A flat patch of protein surface poses an awkward problem: it is greasy and acidic at once. Here small, oily residues line one face of a helix, with a glutamate set among them. Beside the helix runs a strand, and next to that a loop where prolines alternate with acids. A binder has to cover the oil without burying polar groups badly, and it has to find partners for the negative charge.

The target is the UPF0102 protein SAMN05421779_104404 from Rhodospirillales, possibly a single domain of it. The binder is a nanobody, a single antibody domain that reaches out with three loops, CDR1, CDR2 and CDR3. The structures are computed models, and every change in binding is likewise a prediction, not a measurement.

The target chain reads: MIETPPTADSKGRRAENVAALTLRFLGWQIEARRFTSGRGSGAGEVDLVARKGPVLAFIEVKARPTTTEALEAVTADQRQRIARAAEGWIAKHPSDAQAQIRFDVIAVPASGRPLHLADAWRPEPEDSAKPRERWRGFAQNT

The nanobody we start from reads: QVQLQESGGGLVQAGGSLRLSCAASGNISTFLLVGWYRQAPGKEREFVAAITISGIAVYADSVKGRFTISRDNAKNTVYLQMNSLKPEDTAVYYCASGSKRYWGQGTQVTVSS

Predicted starting complex, target first:
């Protein structure tokens, strides 16, 4: 109906809208979009905060054709900012400390379905013995 | 690679205190969130407390004011100080990462009346 005239980072906003719609179709509740916390160089930011069952996911969305490319586009600095956003979220929503906290990436290609890489990265050490094969063209369940 | 190990459980009289420890076999400072959970016989596991890597602590209502979660970077350990213990605090206490991928084996806390 009414279009939003501002276009600051319009490619990223379209990808985020597509990701959010896809997540909702697959049963996720979107708790927040473009969530921020803190100030200055210590600020946290994440594209989406979403819940499904016991999982609370902090999701970065990238307009990329594959999950590999999307994950690579989430820089070390961005991972730090997302982690700070998760800490800020917990401070504001203490009951969510008991959720299964997860960090996801969604790739949104120019054509085709969004690709959800669940548990794409962790601030925790991980067992990296096997490749991650978690995408199916829809958001994955927990 | 990564393991969490609880210690410090035991038998204590009501009103007493215990300190639980959660040590990581990796670098505990890489965990965004470490939490304590407990499970009493015949009951569902419940949240107790959690602490973020930057030191933000959260507590279940049932333990606020009695329990304090902290971390000691020098010992790579997260602690749960439990004061004013009650018989209803009797449970196996587990520590877990925020992702819930890593869990300790549990430590028994028994509070006698």
């Amino acid at each position: 109906m009414i279009e939003t005239p501002p276009t600051a980072d319009s490619k990223g906003r379209r990808a985020e809208n597509v990701a959010a719609l896809t997540l909702r179709f697959l049963g996720w509740q979107i708790e927040a979009r473009r969530f921020t916390s803190g100030r200055g160089s210590g600020a946290g930011e994440v594209d989406l905060v979403a819940r499904k069952g016991p999982v609370l996911a902090f999701i970065e969305v990238k307009a990329r054709p594959t999950t590999t490319e999307a994950l690579e586009a989430v820089t070390a600095d961005q991972r730090q900012r997302i982690a700070r956003a998760a800490e800020g979220w917990i401070a504001k929503h203490p009951s969510d400390a008991q959720a299964q906290i997860r960090f996801d990436v969604i790739a949104v290609p120019a054509s085709g379905r969004p690709l959800h890489l669940a548990d794409a990265w962790r601030p925790e050490p991980e067992d990296s013995a096997k490749p991650r094969e978690r995408w199916r063209g829809f958001a994955q369940n927990t | 690679q990564v393991q969490l190990q609880e210690s410090g459980g035991g038998l204590v009289q009501a009103g007493g205190s215990l300190r639980l420890s959660c040590a990581a076999s990796g670098n505990i400072s890489t965990f965004l969130l470490v939490g304590w959970y407990r499970q009493a016989p015949g009951k569902e596991r419940e949240f107790v407390a959690a602490i973020t890597i930057s030191g933000i602590a959260v507590y279940a209502d049932s333990v606020k004011g009695r329990f304090t979660i902290s971390r000691d970077n020098a010992k790579n350990t997260v602690y749960l100080q439990m004061n004013s213990l009650k018989p209803e605090d009797t449970a196996v206490y587990y520590c877990a990462s925020g992702s819930k991928r890593y869990w300790g084996q549990g430590t028994q806390v028994t509070v006698s009346s």

Numbering simply counts along each chain. On the target, the helix contributes A83, A86, E87, I90, A91, P94 and A97; the strand, Q100, I101 and F103; the loop, R122 through D127. On the binder, L32 in CDR1 sits against A83, E87, F103 and P123, CDR2 holds E87 through T52 and S54, and CDR3 runs along the strand and the acidic loop.

The first design is I53→K, in CDR2. The binder's I53 only grazes the target's E87. If this change is applied, binding is predicted to go up, so K53 joins the incumbent. The backbone of K53 now hydrogen-bonds to E87, and the side chain of K100 picks up the backbone of A97. A likely reason is charge: a lysine suits the neighborhood of a glutamate better than an oily isoleucine does.

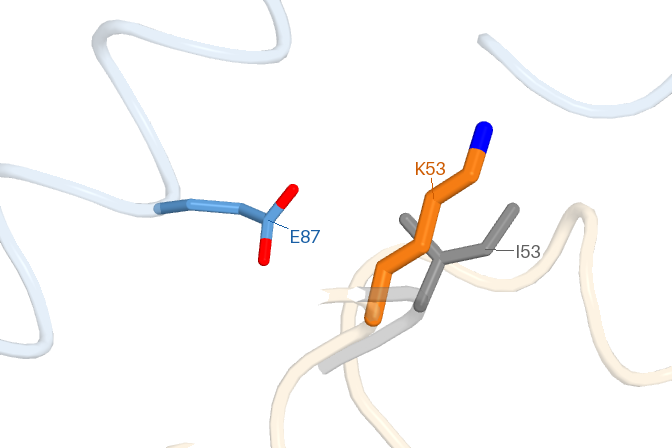
Close-up of I53→K beside the target's E87, with the old side chain in gray, the new one in orange and the target residue in blue. Throughout, dashed lines are the polar contacts of just the one model drawn; a bond that most other predictions lack is treated as absent in the text.

Next come two changes together in CDR3, G98→S and S99→Y. In the incumbent, G98 pairs backbone to backbone with the target's I101, while S99 lightly brushes Q100 and I101. It is binding to the target that we assess, and this variant is predicted to bind far less strongly than the incumbent, which stays. The binder shifts. Y99 lies against F103 and P123, but the G98 pairing is gone, and so are the hydrogen bonds from K53 to E87 and from K100 to A97. Losing those bonds probably outweighs the new aromatic contact, though we can't say which change does the damage.

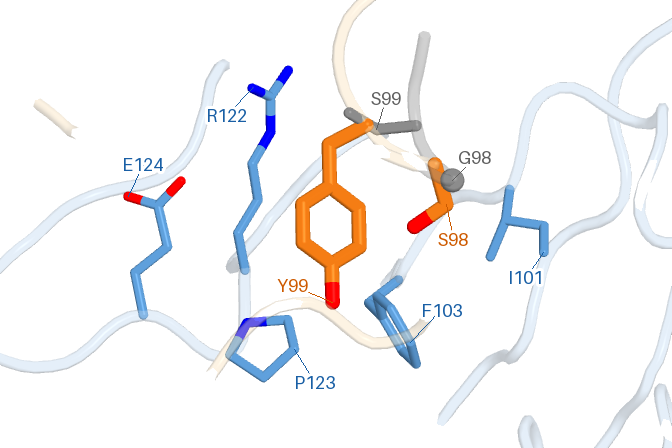
Close-up of G98→S and S99→Y, with the target's I101, F103, R122, P123 and E124.

Now CDR1, and L32→F. The incumbent's L32 rests on A83, E87 and F103. The predicted grip of the F32 variant neither tightens nor loosens to speak of, and the incumbent stays. F32 covers A86, I101, F103 and P123. The backbones of G98 and S99 now bond to E124, but G98 gives up its pairing with I101 and K53 its bond to E87. Perhaps the gains and losses cancel, with one oily side chain standing in for another.

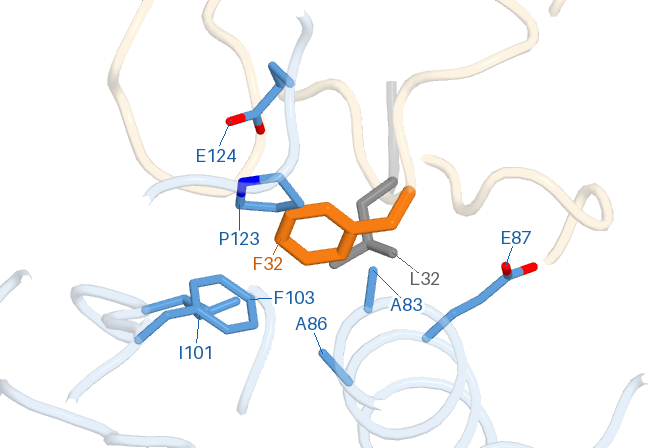
Close-up of L32→F, with the target's A83, A86, E87, I101, F103, P123 and E124.

Same position, one more oxygen: L32→Y, again replacing the leucine on A83, E87 and F103. The Y32 variant is a drop; it is predicted to bind the target far worse, and L32 stays. Yet Y32 touches everything F32 touched, and E124 besides. Contacts alone don't explain the fall. The plain difference from phenylalanine is a polar hydroxyl, which may be costly in oily surroundings.

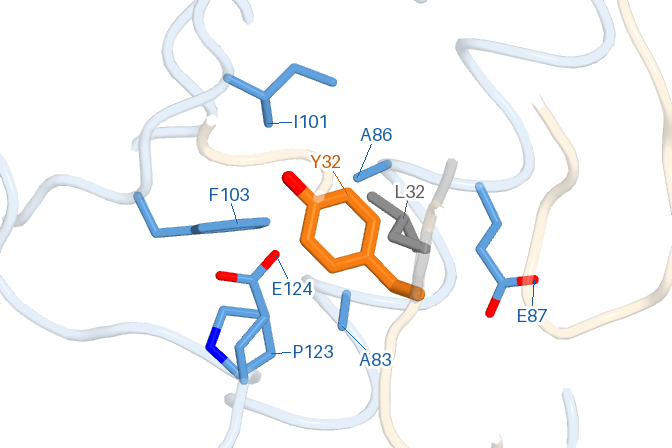
Close-up of L32→Y, with the target's A83, A86, E87, I101, F103, P123 and E124.

Two residues back, T30 leans on the target's P125, and the change is T30→L. Consider it: the prediction is that it improves binding, and L30 enters the incumbent. L30 still leans on P125. Around it, the backbone of L32 now pairs with that of P123, Y37 reaches Q98, and I56 settles on E87. Leucine is larger and oilier than threonine, which plausibly suits a proline.

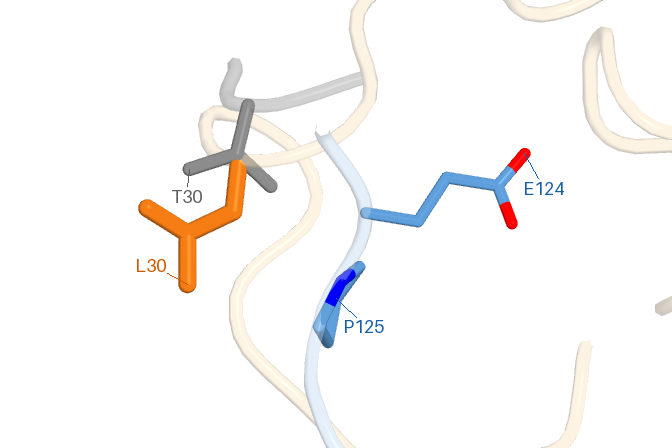
Close-up of T30→L, with the target's E124 and P125.

So how much of that leucine is needed? The next design is L30→A, at the side chain now resting on P125. If we apply it, predicted binding goes down, and L30 stays. A30 still meets P125, but Y37 loses Q98 and V58 loses I90. The smaller side chain probably covers less of the proline.

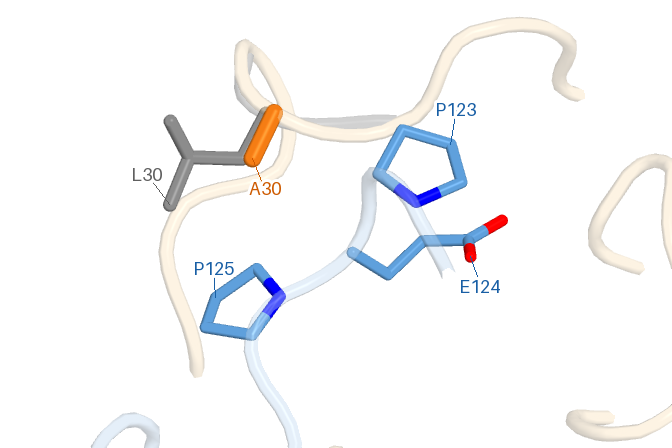
Close-up of L30→A, with the old binder laid onto the new pose and the target's P123, E124 and P125.

Then a pair, L33→I and V34→I. L33 lies against the target's A97; V34 has no steady contact with the target at all. Assessed for binding, the double variant is predicted to bind more strongly than the incumbent, and both isoleucines are carried forward. The contacts don't tell us why. I33 merely skims I90 and I101, I34 still touches nothing steadily, and the one gain is K100 against A99. Nor can we divide the credit between the two changes.

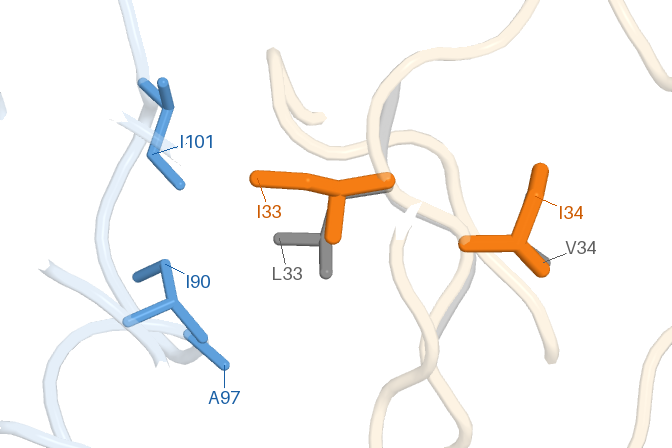
Close-up of L33→I and V34→I, with the target's I90, A97 and I101.

Back to position 32, with L32→V. In the incumbent, L32 now covers A83, E87, F103 and P123, and its backbone pairs with P123. The predicted grip of the V32 variant loosens badly, so the leucine stays. V32 keeps A83 and P123 but loses E87, F103 and the backbone pairing. I33 gains I90 and K53 regains its bond to E87, while S97 lets go of E124. Valine is oily enough; it is probably too short.

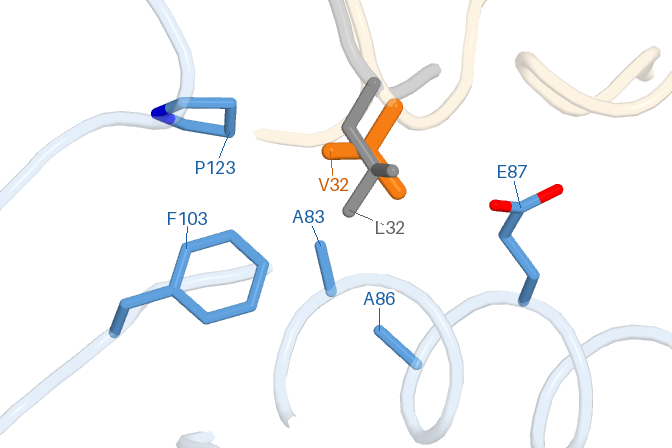
Close-up of L32→V, with the target's A83, A86, E87, F103 and P123.

The next design joins two loops: L30→H in CDR1 and S99→N in CDR3. L30 rests on P125, and S99 now hydrogen-bonds to E124 through both its backbone and its side chain. This double variant is a drop, predicted to bind the target worse, and the incumbent stays. H30 still touches P125, but N99 only skims its neighbors and both bonds to E124 are gone. S97 loses E124 too, and F31 loses P125. The missing bonds are a reasonable suspect, but the two changes aren't separated.

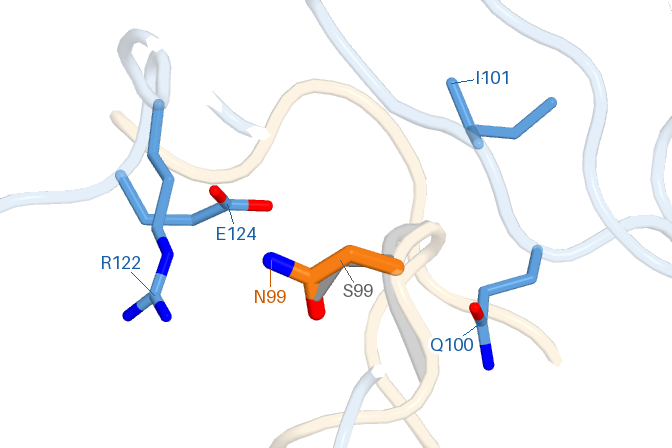
Close-up of S99→N, made together with L30→H, with the target's Q100, I101, R122 and E124.

At R101 the incumbent seems to have a flaw: this arginine lies against the target's R122, positive beside positive. The change is R101→Y. Consider it, and the prediction is that it worsens binding by a wide margin; R101 stays. Y101 touches D119 and R122, so local contact isn't lacking. Elsewhere, L32 loses its backbone pairing with P123, and V58 loses I90. Those losses may matter, but nothing here really explains so large a fall.

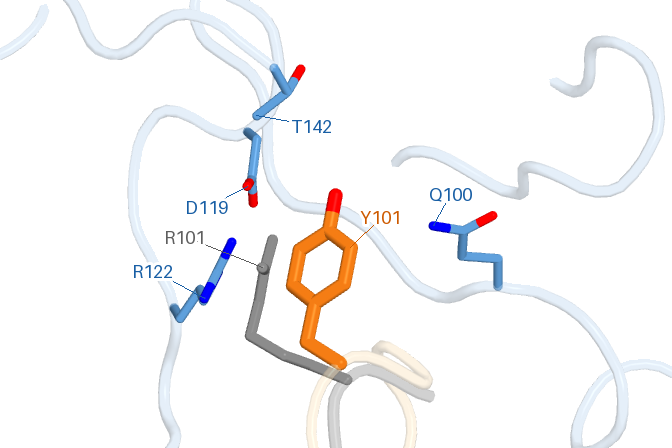
Close-up of R101→Y, with the target's Q100, D119, R122 and T142.

Next door is K100→N. K100 lies along Q98, A99 and Q100, and its side chain hydrogen-bonds to the backbone of A97 and A99. If this change is applied, binding is predicted to go far down, and the lysine stays. N100 merely skims R122. V2 and F31 both come away from P125, and L32 loses its pairing with P123. Asparagine is polar too, but much shorter, so it likely can't make the lysine's contacts.

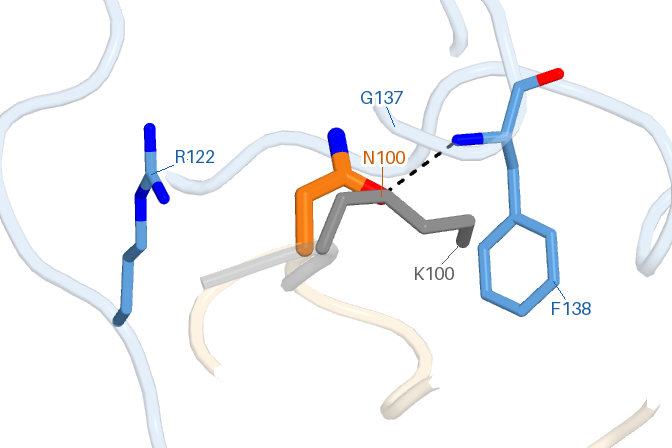
Close-up of K100→N, with the old binder laid onto the new pose and the target's R122, G137 and F138.

Now two neighbors in CDR1, L30→T and F31→L. L30 rests on P125; F31 covers both E124 and P125. On binding, this variant is predicted to be far weaker than the incumbent, which stays. The binder shifts, T30 just grazes P123, and L31 has no steady contact. V2 leaves P125, and S97 loses E124. Less oily surface over the proline loop is the likely trouble, with the blame shared between two changes.

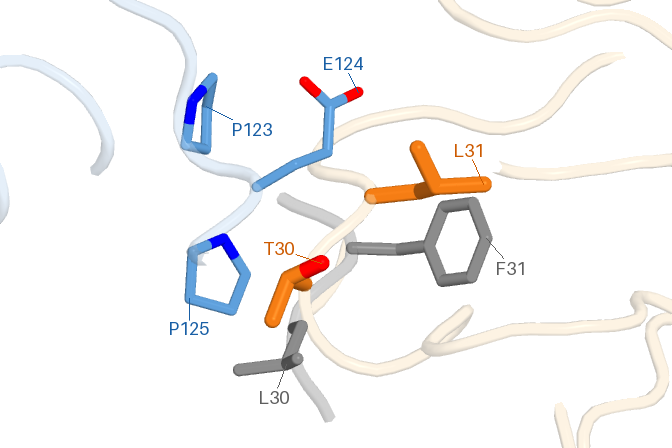
Close-up of L30→T and F31→L, with the target's P123, E124 and P125.

What if position 32 offers E87 a hydrogen bond? That is L32→H, replacing the leucine over A83, E87, F103 and P123. The predicted grip loosens greatly, and L32 stays. H32 does bond to E87, and it keeps A83 and P123. But F103 is lost, along with the backbone pairing to P123, and S97 and the backbone of S99 both release E124. One polar bond probably doesn't repay the lost oily contact.

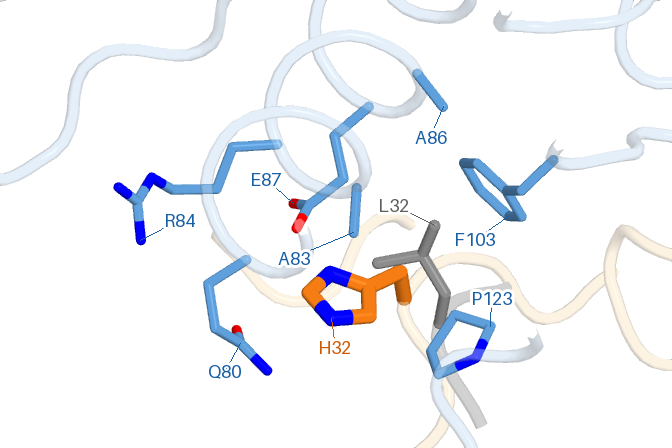
Close-up of L32→H, with the target's Q80, A83, R84, A86, E87, F103 and P123.

Then L32→A, which trims that same leucine to a stub. A drop: it is predicted to bind the target far worse, and the incumbent stays. The model doesn't settle on a trustworthy placement, so there are no new contacts to read. Most likely, alanine is too small to cover what leucine covers.

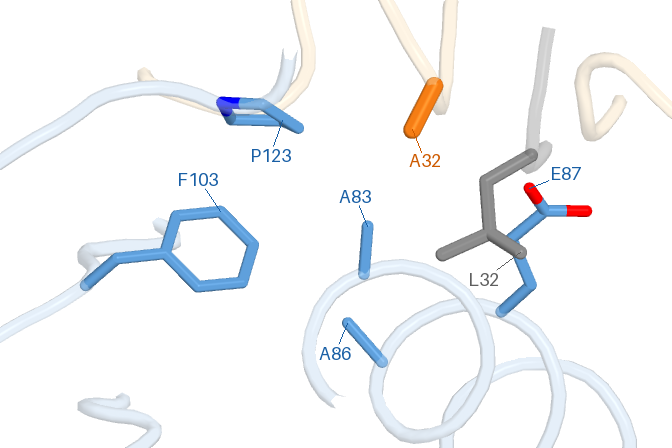
Close-up of L32→A, with the target's A83, A86, E87, F103 and P123.

The loop is acidic, so consider F31→R, which replaces the aromatic ring on E124 and P125 with a positive charge. The prediction is that it worsens binding, and F31 stays. R31 does form salt bridges with E126 and D127 and still touches E124. But the binder shifts, position 31 loses P125, V2 does too, and L32 trades its backbone pairing with P123 for a backbone bond to E124. The charge match apparently doesn't make up for the lost aromatic contact.

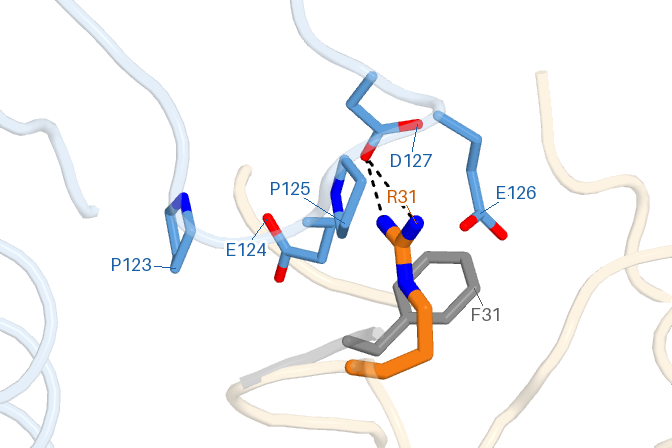
Close-up of F31→R, with the target's P123, E124, P125, E126 and D127.

And S99→E, at the serine that bonds twice to E124. If we apply it, predicted binding goes far down, and S99 stays. E99 only skims Q100 and I101; both bonds to E124 are gone, and S97 loses its own. Negative facing negative is the likely reason.

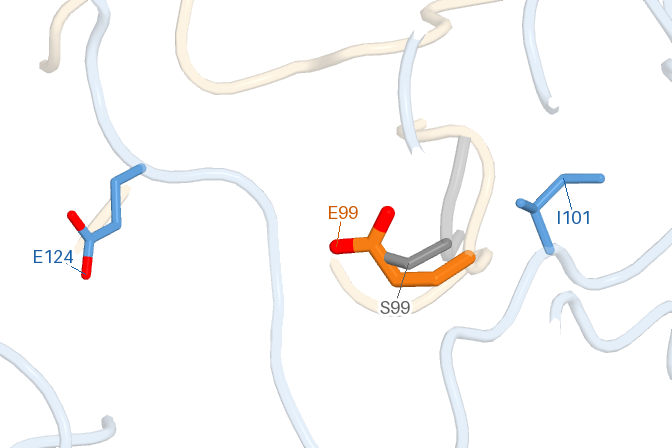
Close-up of S99→E, with the target's I101 and E124.

That leaves the incumbent as the best design overall, predicted to bind far better than the start, with I53→K, T30→L, L33→I and V34→I: QVQLQESGGGLVQAGGSLRLSCAASGNISLFLIIGWYRQAPGKEREFVAAITKSGIAVYADSVKGRFTISRDNAKNTVYLQMNSLKPEDTAVYYCASGSKRYWGQGTQVTVSS

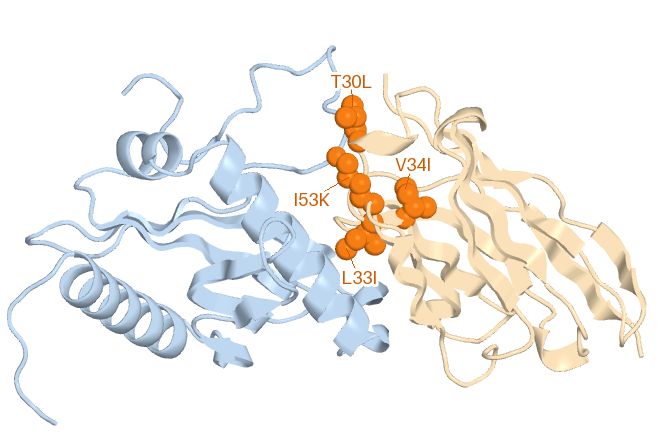
The whole final complex, with the target in pale blue, the binder in pale orange and the side chains that differ from the start as orange spheres.

So what does this target want from a binder? The predictions favor an oily side chain of the right length at position 32, over A83, F103 and P123. Leucine serves, and phenylalanine did about as well in an earlier incumbent; valine and alanine look too short, tyrosine and histidine too polar. Against P125, they favor leucine at 30 over threonine or alanine, and phenylalanine at 31 over arginine. Leucine at 31 was tried only alongside a change at 30, so that verdict is shared.

For the polar side, keep a small serine at 99 for E124 and avoid a negative charge there; asparagine and tyrosine also fared badly, but only in pairs. Keep the long lysine at 100 for the backbone of A97 and A99. Keep G98 pairing with I101, though no design tests it alone. Keep R101 as well, even without a good explanation. Lysine at 53 is favored over isoleucine near E87, and the isoleucines at 33 and 34 are favored as a pair, for reasons the contacts don't show. T52 and S54, never varied, hold E87 throughout the final model and are sensible to leave alone. Above all, a new bond or salt bridge is a poor bargain here if it costs the oily cover.